# Side-chain changes in a minibinder against a Chloroflexota VOC domain protein

A methionine on a β-strand marks the binding site of this target, a VOC domain-containing protein from Chloroflexota, offering a hydrophobic surface among polar and acidic neighbours.

Target sequence: MNDNKPTPLPKELFNNFVQIGVVVADLDKATHYLTEIFGIGPFRVIDWPPEGRADIQKFYYGEPGNFTARMAFTELGPVELELIQPVEGNSIWADFLREHGGGIHHLRFNVDEMEPIQEHLAQNGIVPAQHGSGIRPGTMWMNFASEEKVGFVIEIMKVLPGTNGRTPQIVDGKVIE

Starting binder, 68 residues: MDEAERFAEMMALYSWISLKAQGKIKGPPDREKIEALREEVLEKLRSGEATIEEIAENFPEYSERLLE

That methionine is target Met140, and the starting binder covers it with Met10, Tyr14 and Ile17 of helix 1. Binder helix 3 rests against target Ala54, Asp55 and Phe59. All structures and binding effects here come from prediction, not measurement. Each mutant is built on the running best, initially the starting design.

## Ser18 to Gly and Gln22 to Phe

The mutant with Ser18 to Gly and Gln22 to Phe is predicted to bind more weakly. In helix 1, Ser18 touches target Phe59 and hydrogen bonds to His131, while binder Gln22 bonds to the backbone of target Gly62. Neither replacement has a side chain able to make those bonds, a possible cause, though the mutant cannot be placed reliably. Both changes are dropped.

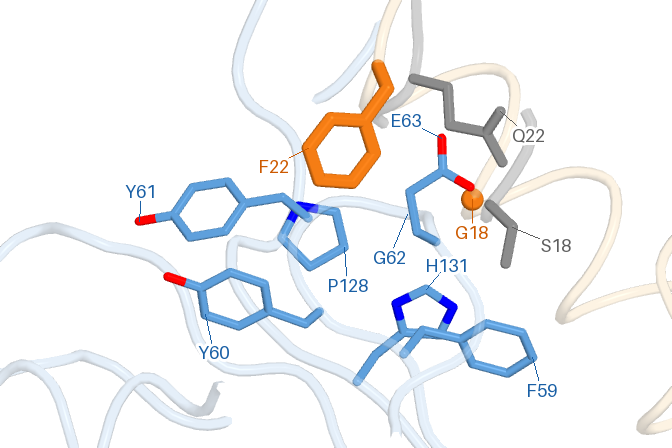
Ser18 to Gly and Gln22 to Phe overlaid on the earlier pose, with old side chains gray, new ones orange, and target residues including Phe59, Gly62 and His131 blue. Each close-up shows one of several predicted models, with close polar atoms joined by dashes; the text follows the consensus of the predictions, so the two can differ.

## Phe7 to Leu and Lys20 to Leu

If the binder takes on Phe7 to Leu and Lys20 to Leu, its engagement with the target will likely be impaired. Toward opposite ends of helix 1, Phe7 lies against target Asp55 and Lys20 grazes target Gln118, Ala122 and Val127. With no trustworthy pose, the contacts cannot explain the loss. Neither leucine is kept.

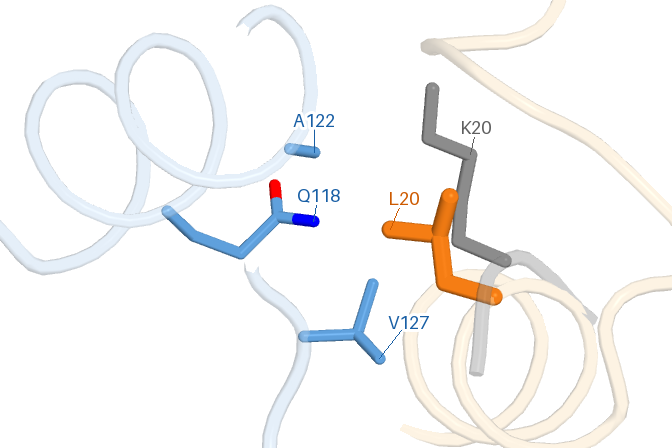
Lys20 to Leu overlaid on the earlier pose, near target Gln118, Ala122 and Val127.

## Phe7 to Gln and Leu13 to Asn

After Phe7 to Gln and Leu13 to Asn, the binder is expected to hold on about as tightly as the running best does. Polar amides replace the hydrophobic groups that meet target Asp55 and Glu115. The mutant's placement is uncertain, so why this is tolerated remains open. The starting design stays.

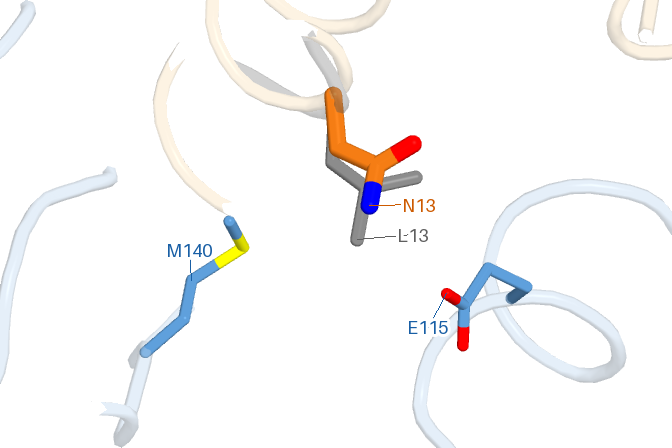
Leu13 to Asn overlaid on the earlier pose, beside target Glu115 and Met140.

## Glu53 to Asp

The computed verdict on Glu53 to Asp is detrimental. Glu53, in helix 3, touches target Ala54. Aspartate keeps the charge but is one carbon shorter, so reach may matter, although there is no dependable model of the complex to confirm it. Glutamate is retained.

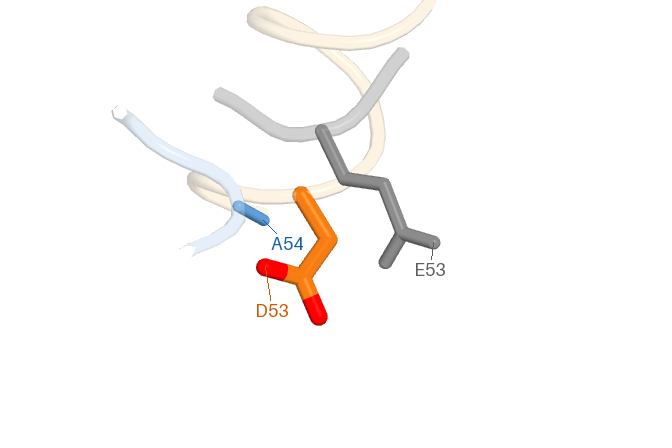
Glu53 to Asp beside target Ala54.

## Tyr14 to Gln

With Tyr14 to Gln, engagement is predicted to be greatly enhanced. Midway along helix 1, tyrosine contacts target Gln57, Phe59, Gly132, Ser133 and Met140, and hydrogen bonds to Ser133. Glutamine keeps that bond, still meets Phe59, Gly132 and Met140, and trades Gln57 for His131. Binder Ser18 also switches its hydrogen bond from target His131 to the Gly62 backbone. A slimmer, neutral side chain may let the helix settle better against the strands. This becomes the running best.

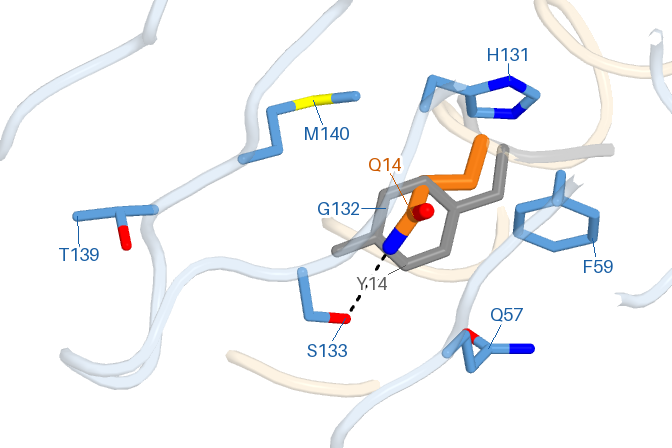
Tyr14 to Gln among target Gln57, Phe59, His131, Gly132, Ser133 and Met140.

## Gln14 to Glu and Gln22 to Ser

After Gln14 to Glu and Gln22 to Ser, the modelled hold is looser than that of the running best. Glu14 hydrogen bonds with target His131 and Ser133 but leaves Phe59. Ser22 touches target Gly62 without bonding to its backbone, and binder Ser18 loses its bond there too. These losses, or the cost of partly burying a charge, may outweigh a new salt bridge from binder Lys24 to target Glu63. Both glutamines stay.

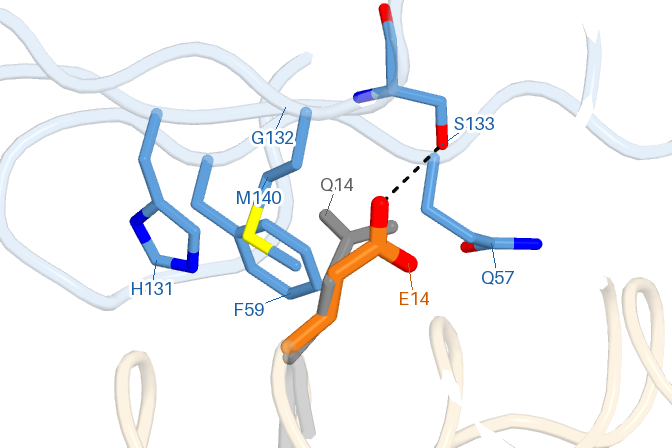
Gln14 to Glu with target Phe59, His131, Ser133 and Met140.

## Phe7 to Ser and Pro29 to Arg

Phe7 to Ser with Pro29 to Arg is predicted to be strongly detrimental. Serine makes no lasting contact where the ring lay against target Asp55 and Gln57. In the binder's loop, Arg29 exchanges proline's contact with target Glu119 for a salt bridge to Glu115. Elsewhere, binder Glu9 loses its salt bridge to target Lys158, and binder Gln14 bonds to target Gly132 instead of Ser133. Lost packing or a more flexible loop could be responsible. The pair is discarded.

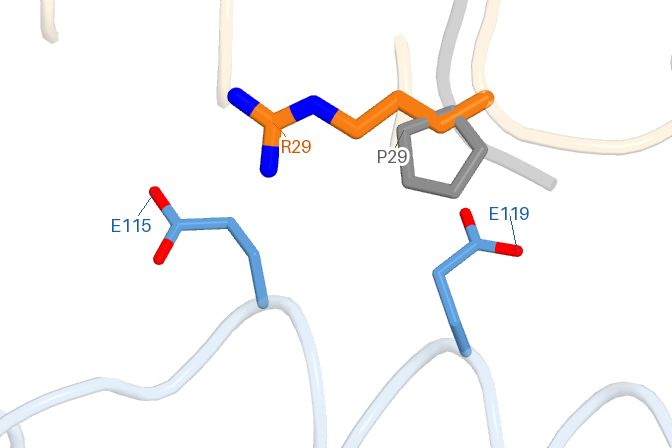
Pro29 to Arg near target Glu115 and Glu119.

## Met10 to Phe

If the binder takes on Met10 to Phe, its engagement is expected to be severely impaired. Methionine rests on target Gly138 and Met140. The ring keeps Met140 but reaches Gln57, Gly132 and Ser133, while binder Gln14 loses its contacts with target Gly132 and Met140 and its bond to Ser133. Phenylalanine appears to crowd its neighbour one helical turn away, and new bonds to target His131 do not compensate. Met10 remains.

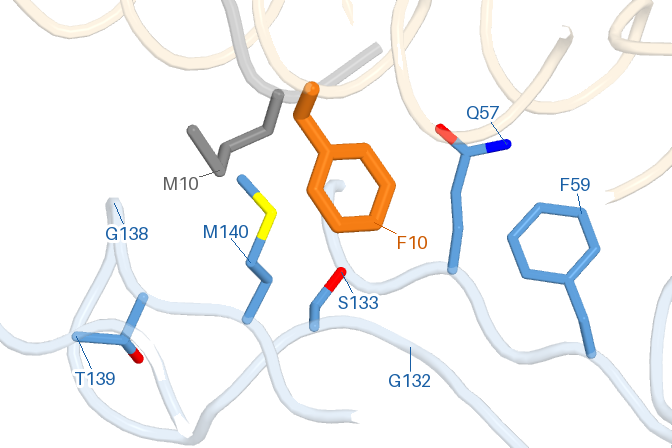
Met10 to Phe among target Gln57, Gly132, Ser133, Gly138 and Met140.

## Gln14 to Arg

After Gln14 to Arg, the binder is predicted to hold on far more loosely than the running best does. Glutamine fits among target Phe59, His131, Gly132 and Met140 and bonds to Ser133. Arginine may be too long and too charged for that space, though no reliable pose emerges. Gln14 is kept.

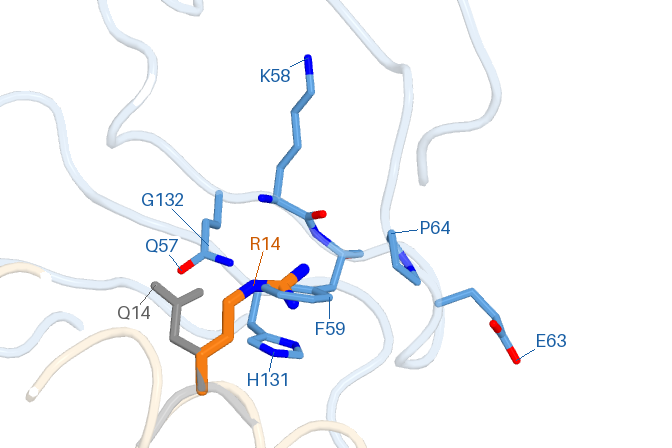
Gln14 to Arg overlaid on the earlier pose, near target Gln57, Phe59, Glu63 and His131.

## Phe7 to Met and Leu13 to Arg

The computed verdict on Phe7 to Met with Leu13 to Arg is strongly detrimental. Phe7 covers target Asp55 and Gln57, and Leu13 spans target Glu115 and Met140. Arginine might suit the glutamate yet sit poorly by the methionine, but the arrangement is uncertain and neither change can be blamed alone. Both are dropped.

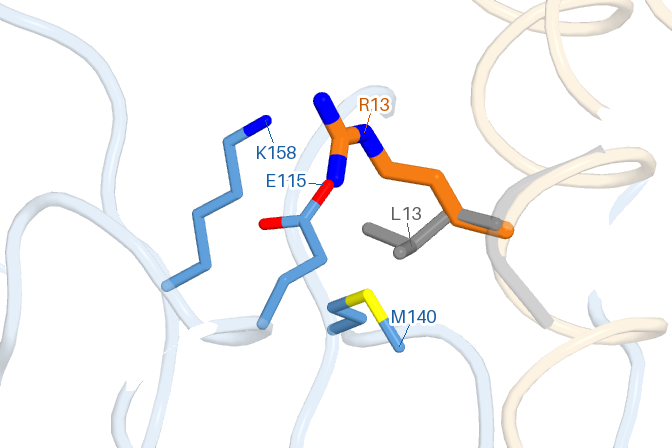
Leu13 to Arg overlaid on the earlier pose, with target Glu115, Met140 and Lys158.

## Ile52 to Met

With Ile52 to Met, modelled engagement is impaired. In helix 3, isoleucine touches target Ala54 and Asp55, whereas methionine reaches only Asp55. Binder Leu13 also leaves target Met140, and binder Glu3 approaches the like-charged target Asp55. The branched side chain may help seat the whole binder, and it stays.

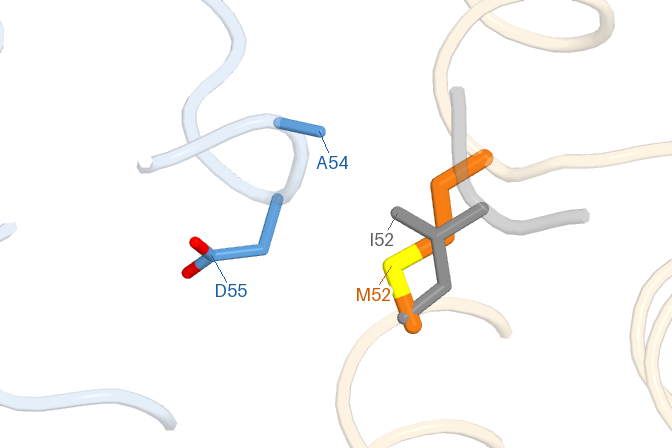
Ile52 to Met beside target Ala54 and Asp55.

## Pro28 to Val

After Pro28 to Val, the predicted hold is about as tight as that of the running best. Either residue at this loop position only brushes target Glu119, which probably explains the indifference. The change is not carried forward.

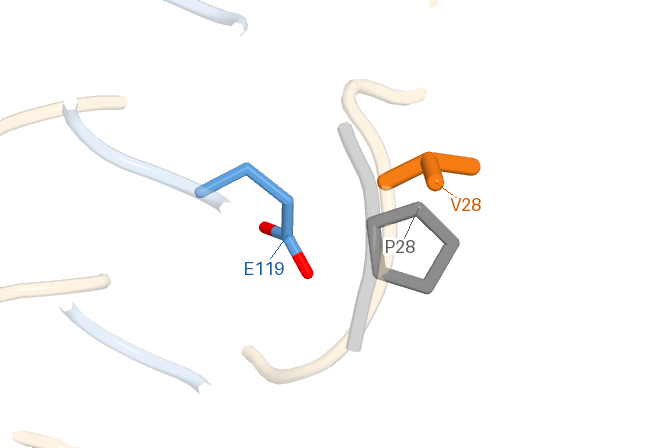
Pro28 to Val near target Glu119.

## Arg6 to Glu and Phe7 to Tyr

Arg6 to Glu with Phe7 to Tyr is computed to be detrimental. Early in helix 1, position 6 keeps target Pro137 but loses Gly138, and position 7 keeps target Asp55 but loses Gln57. Thinner packing, or added negative charge facing a rather acidic site, may be the cost, even though binder Met10 gains target Thr139. Neither change is kept.

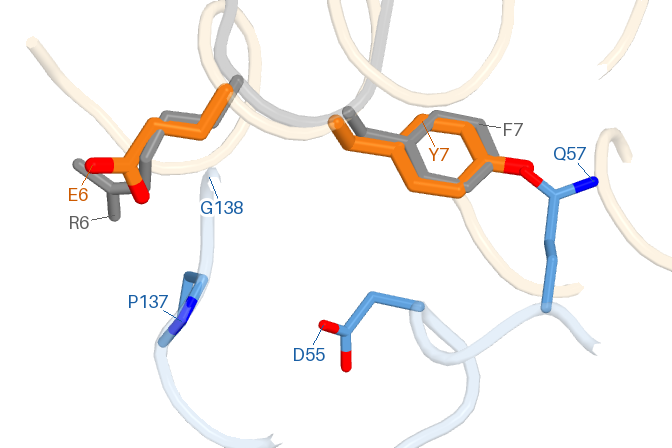
Arg6 to Glu and Phe7 to Tyr with target Asp55, Gln57, Pro137 and Gly138.

## Trp16 to Tyr and Gln22 to Arg

If the binder takes on Trp16 to Tyr and Gln22 to Arg, its engagement is expected to be enhanced. Tryptophan only skims target Gln118, whereas tyrosine hydrogen bonds to Glu119. Farther along helix 1, Arg22 gives up the backbone bond to target Gly62 but stays against it and forms a salt bridge with Glu63. Each change supplies a partner for a carboxylate, so either or both may account for the gain. The mutant becomes the running best.

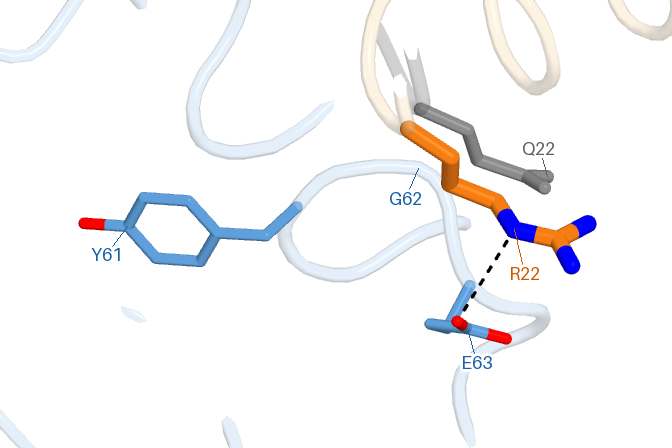
Gln22 to Arg beside target Tyr61, Gly62 and Glu63.

## Arg6 to Lys and Met11 to Asn

After Arg6 to Lys and Met11 to Asn, the binder is predicted to hold on more tightly than the running best does. Lysine preserves the positive charge and the contacts with target Pro137 and Gly138. Met11, also in helix 1, hardly reaches target Gln57, but asparagine lies against it and forms a hydrogen bond. Binder Met10 additionally meets target Thr139 and Lys158. The new bond is a plausible contributor, although the changes are not tested separately. Both are carried forward.

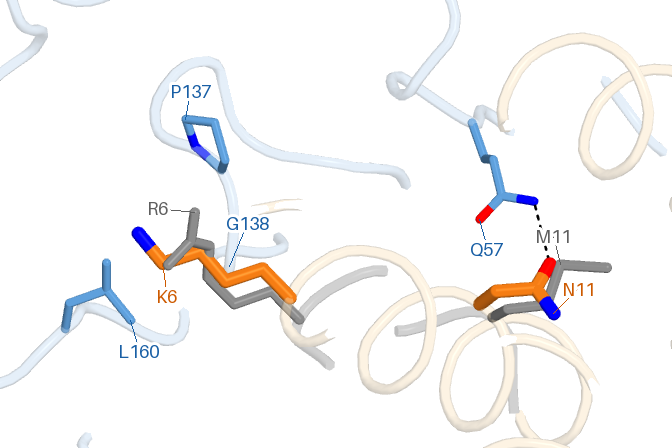
Arg6 to Lys and Met11 to Asn with target Gln57, Pro137, Gly138 and Leu160.

## Phe7 to Ser and Lys20 to His

The predicted effect of Phe7 to Ser with Lys20 to His is strongly detrimental. Histidine touches target Ala122 as lysine does, while serine again abandons target Asp55 and Gln57. Binder Tyr16 loses its bond to target Glu119, which pairs with binder Arg31 instead, and binder Ala21 leaves target Val127. Serine is suspect, but it is never tested alone, and the earlier Gln7 mutant fares no worse without the ring. The running best stands.

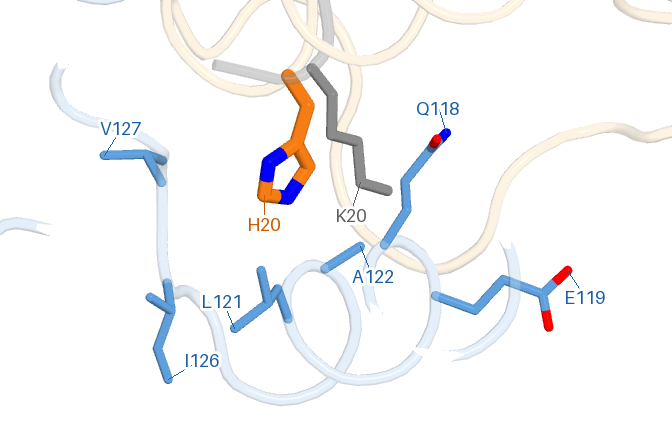
Lys20 to His near target Gln118, Glu119, Ala122 and Val127.

## Ala21 to Phe

With Ala21 to Phe, engagement is expected to be severely impaired. Late in helix 1, alanine sits against target Val127 and Pro128. Phenylalanine adds target Tyr61 and Gly62, but binder Ile17 loses target Gln118 and Pro128. The ring may act as a wedge, gaining local contact while lifting its neighbour away. Alanine stays.

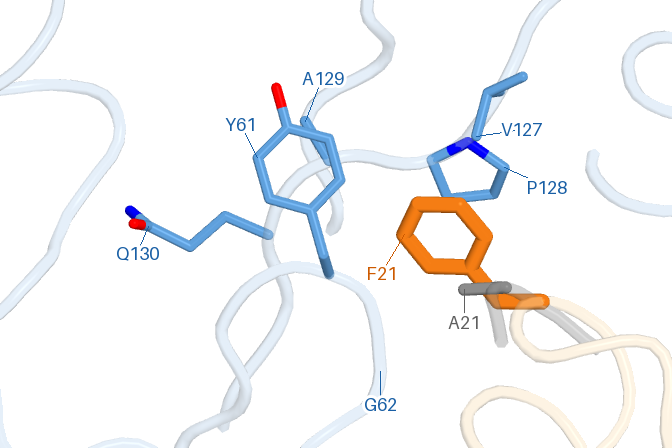
Ala21 to Phe among target Tyr61, Gly62, Val127 and Pro128.

## The resulting design and what the target wants

The best design overall is: MDEAEKFAEMNALQSYISLKARGKIKGPPDREKIEALREEVLEKLRSGEATIEEIAENFPEYSERLLE

It carries Arg6 to Lys, Met11 to Asn, Tyr14 to Gln, Trp16 to Tyr and Gln22 to Arg. Its interface is modelled with confidence, and its predicted binding is far better than that of the starting design.

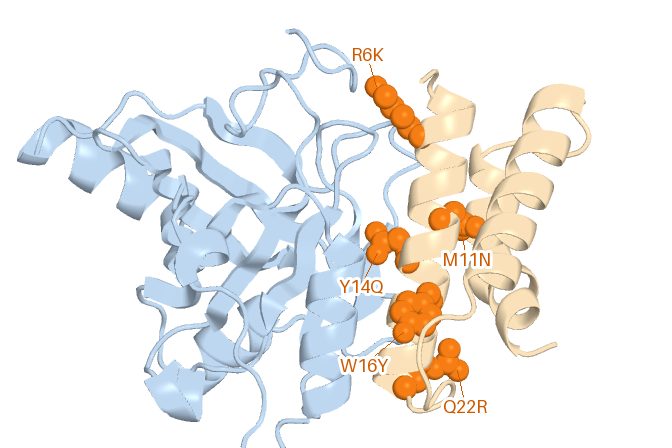
The whole final complex, with the target pale blue, the binder pale orange and side chains that differ from the start as orange spheres.

The predictions favor a helix 1 that covers target Met140 with the aliphatic side chains of Met10, Leu13 and Ile17. Beside them, position 14 does best with a slim, neutral hydrogen bonder. Glutamine there is the only change shown to help on its own, and in the final model it bonds to target His131 and the Gly132 backbone.

Around this centre, the favored design matches polar partners: binder Asn11 with target Gln57, Tyr16 with target Glu119, Ser18 with the target Gly62 backbone, and Arg22 with target Glu63. It keeps a long, basic residue at position 6 by target Pro137 and a small one at 21 by target Val127 and Pro128. Binder Phe7, the branched Ile52 and the full-length Glu53 line the target's Ala54 to Gln57 stretch.

The predictions argue most clearly against aromatic bulk at binder positions 10, 14 and 21, and against arginine, and possibly any charge, at 14. No mutant replacing Phe7 improves, though each includes a second change. An added contact or salt bridge is not enough in these models when it comes at the expense of the helix's existing fit.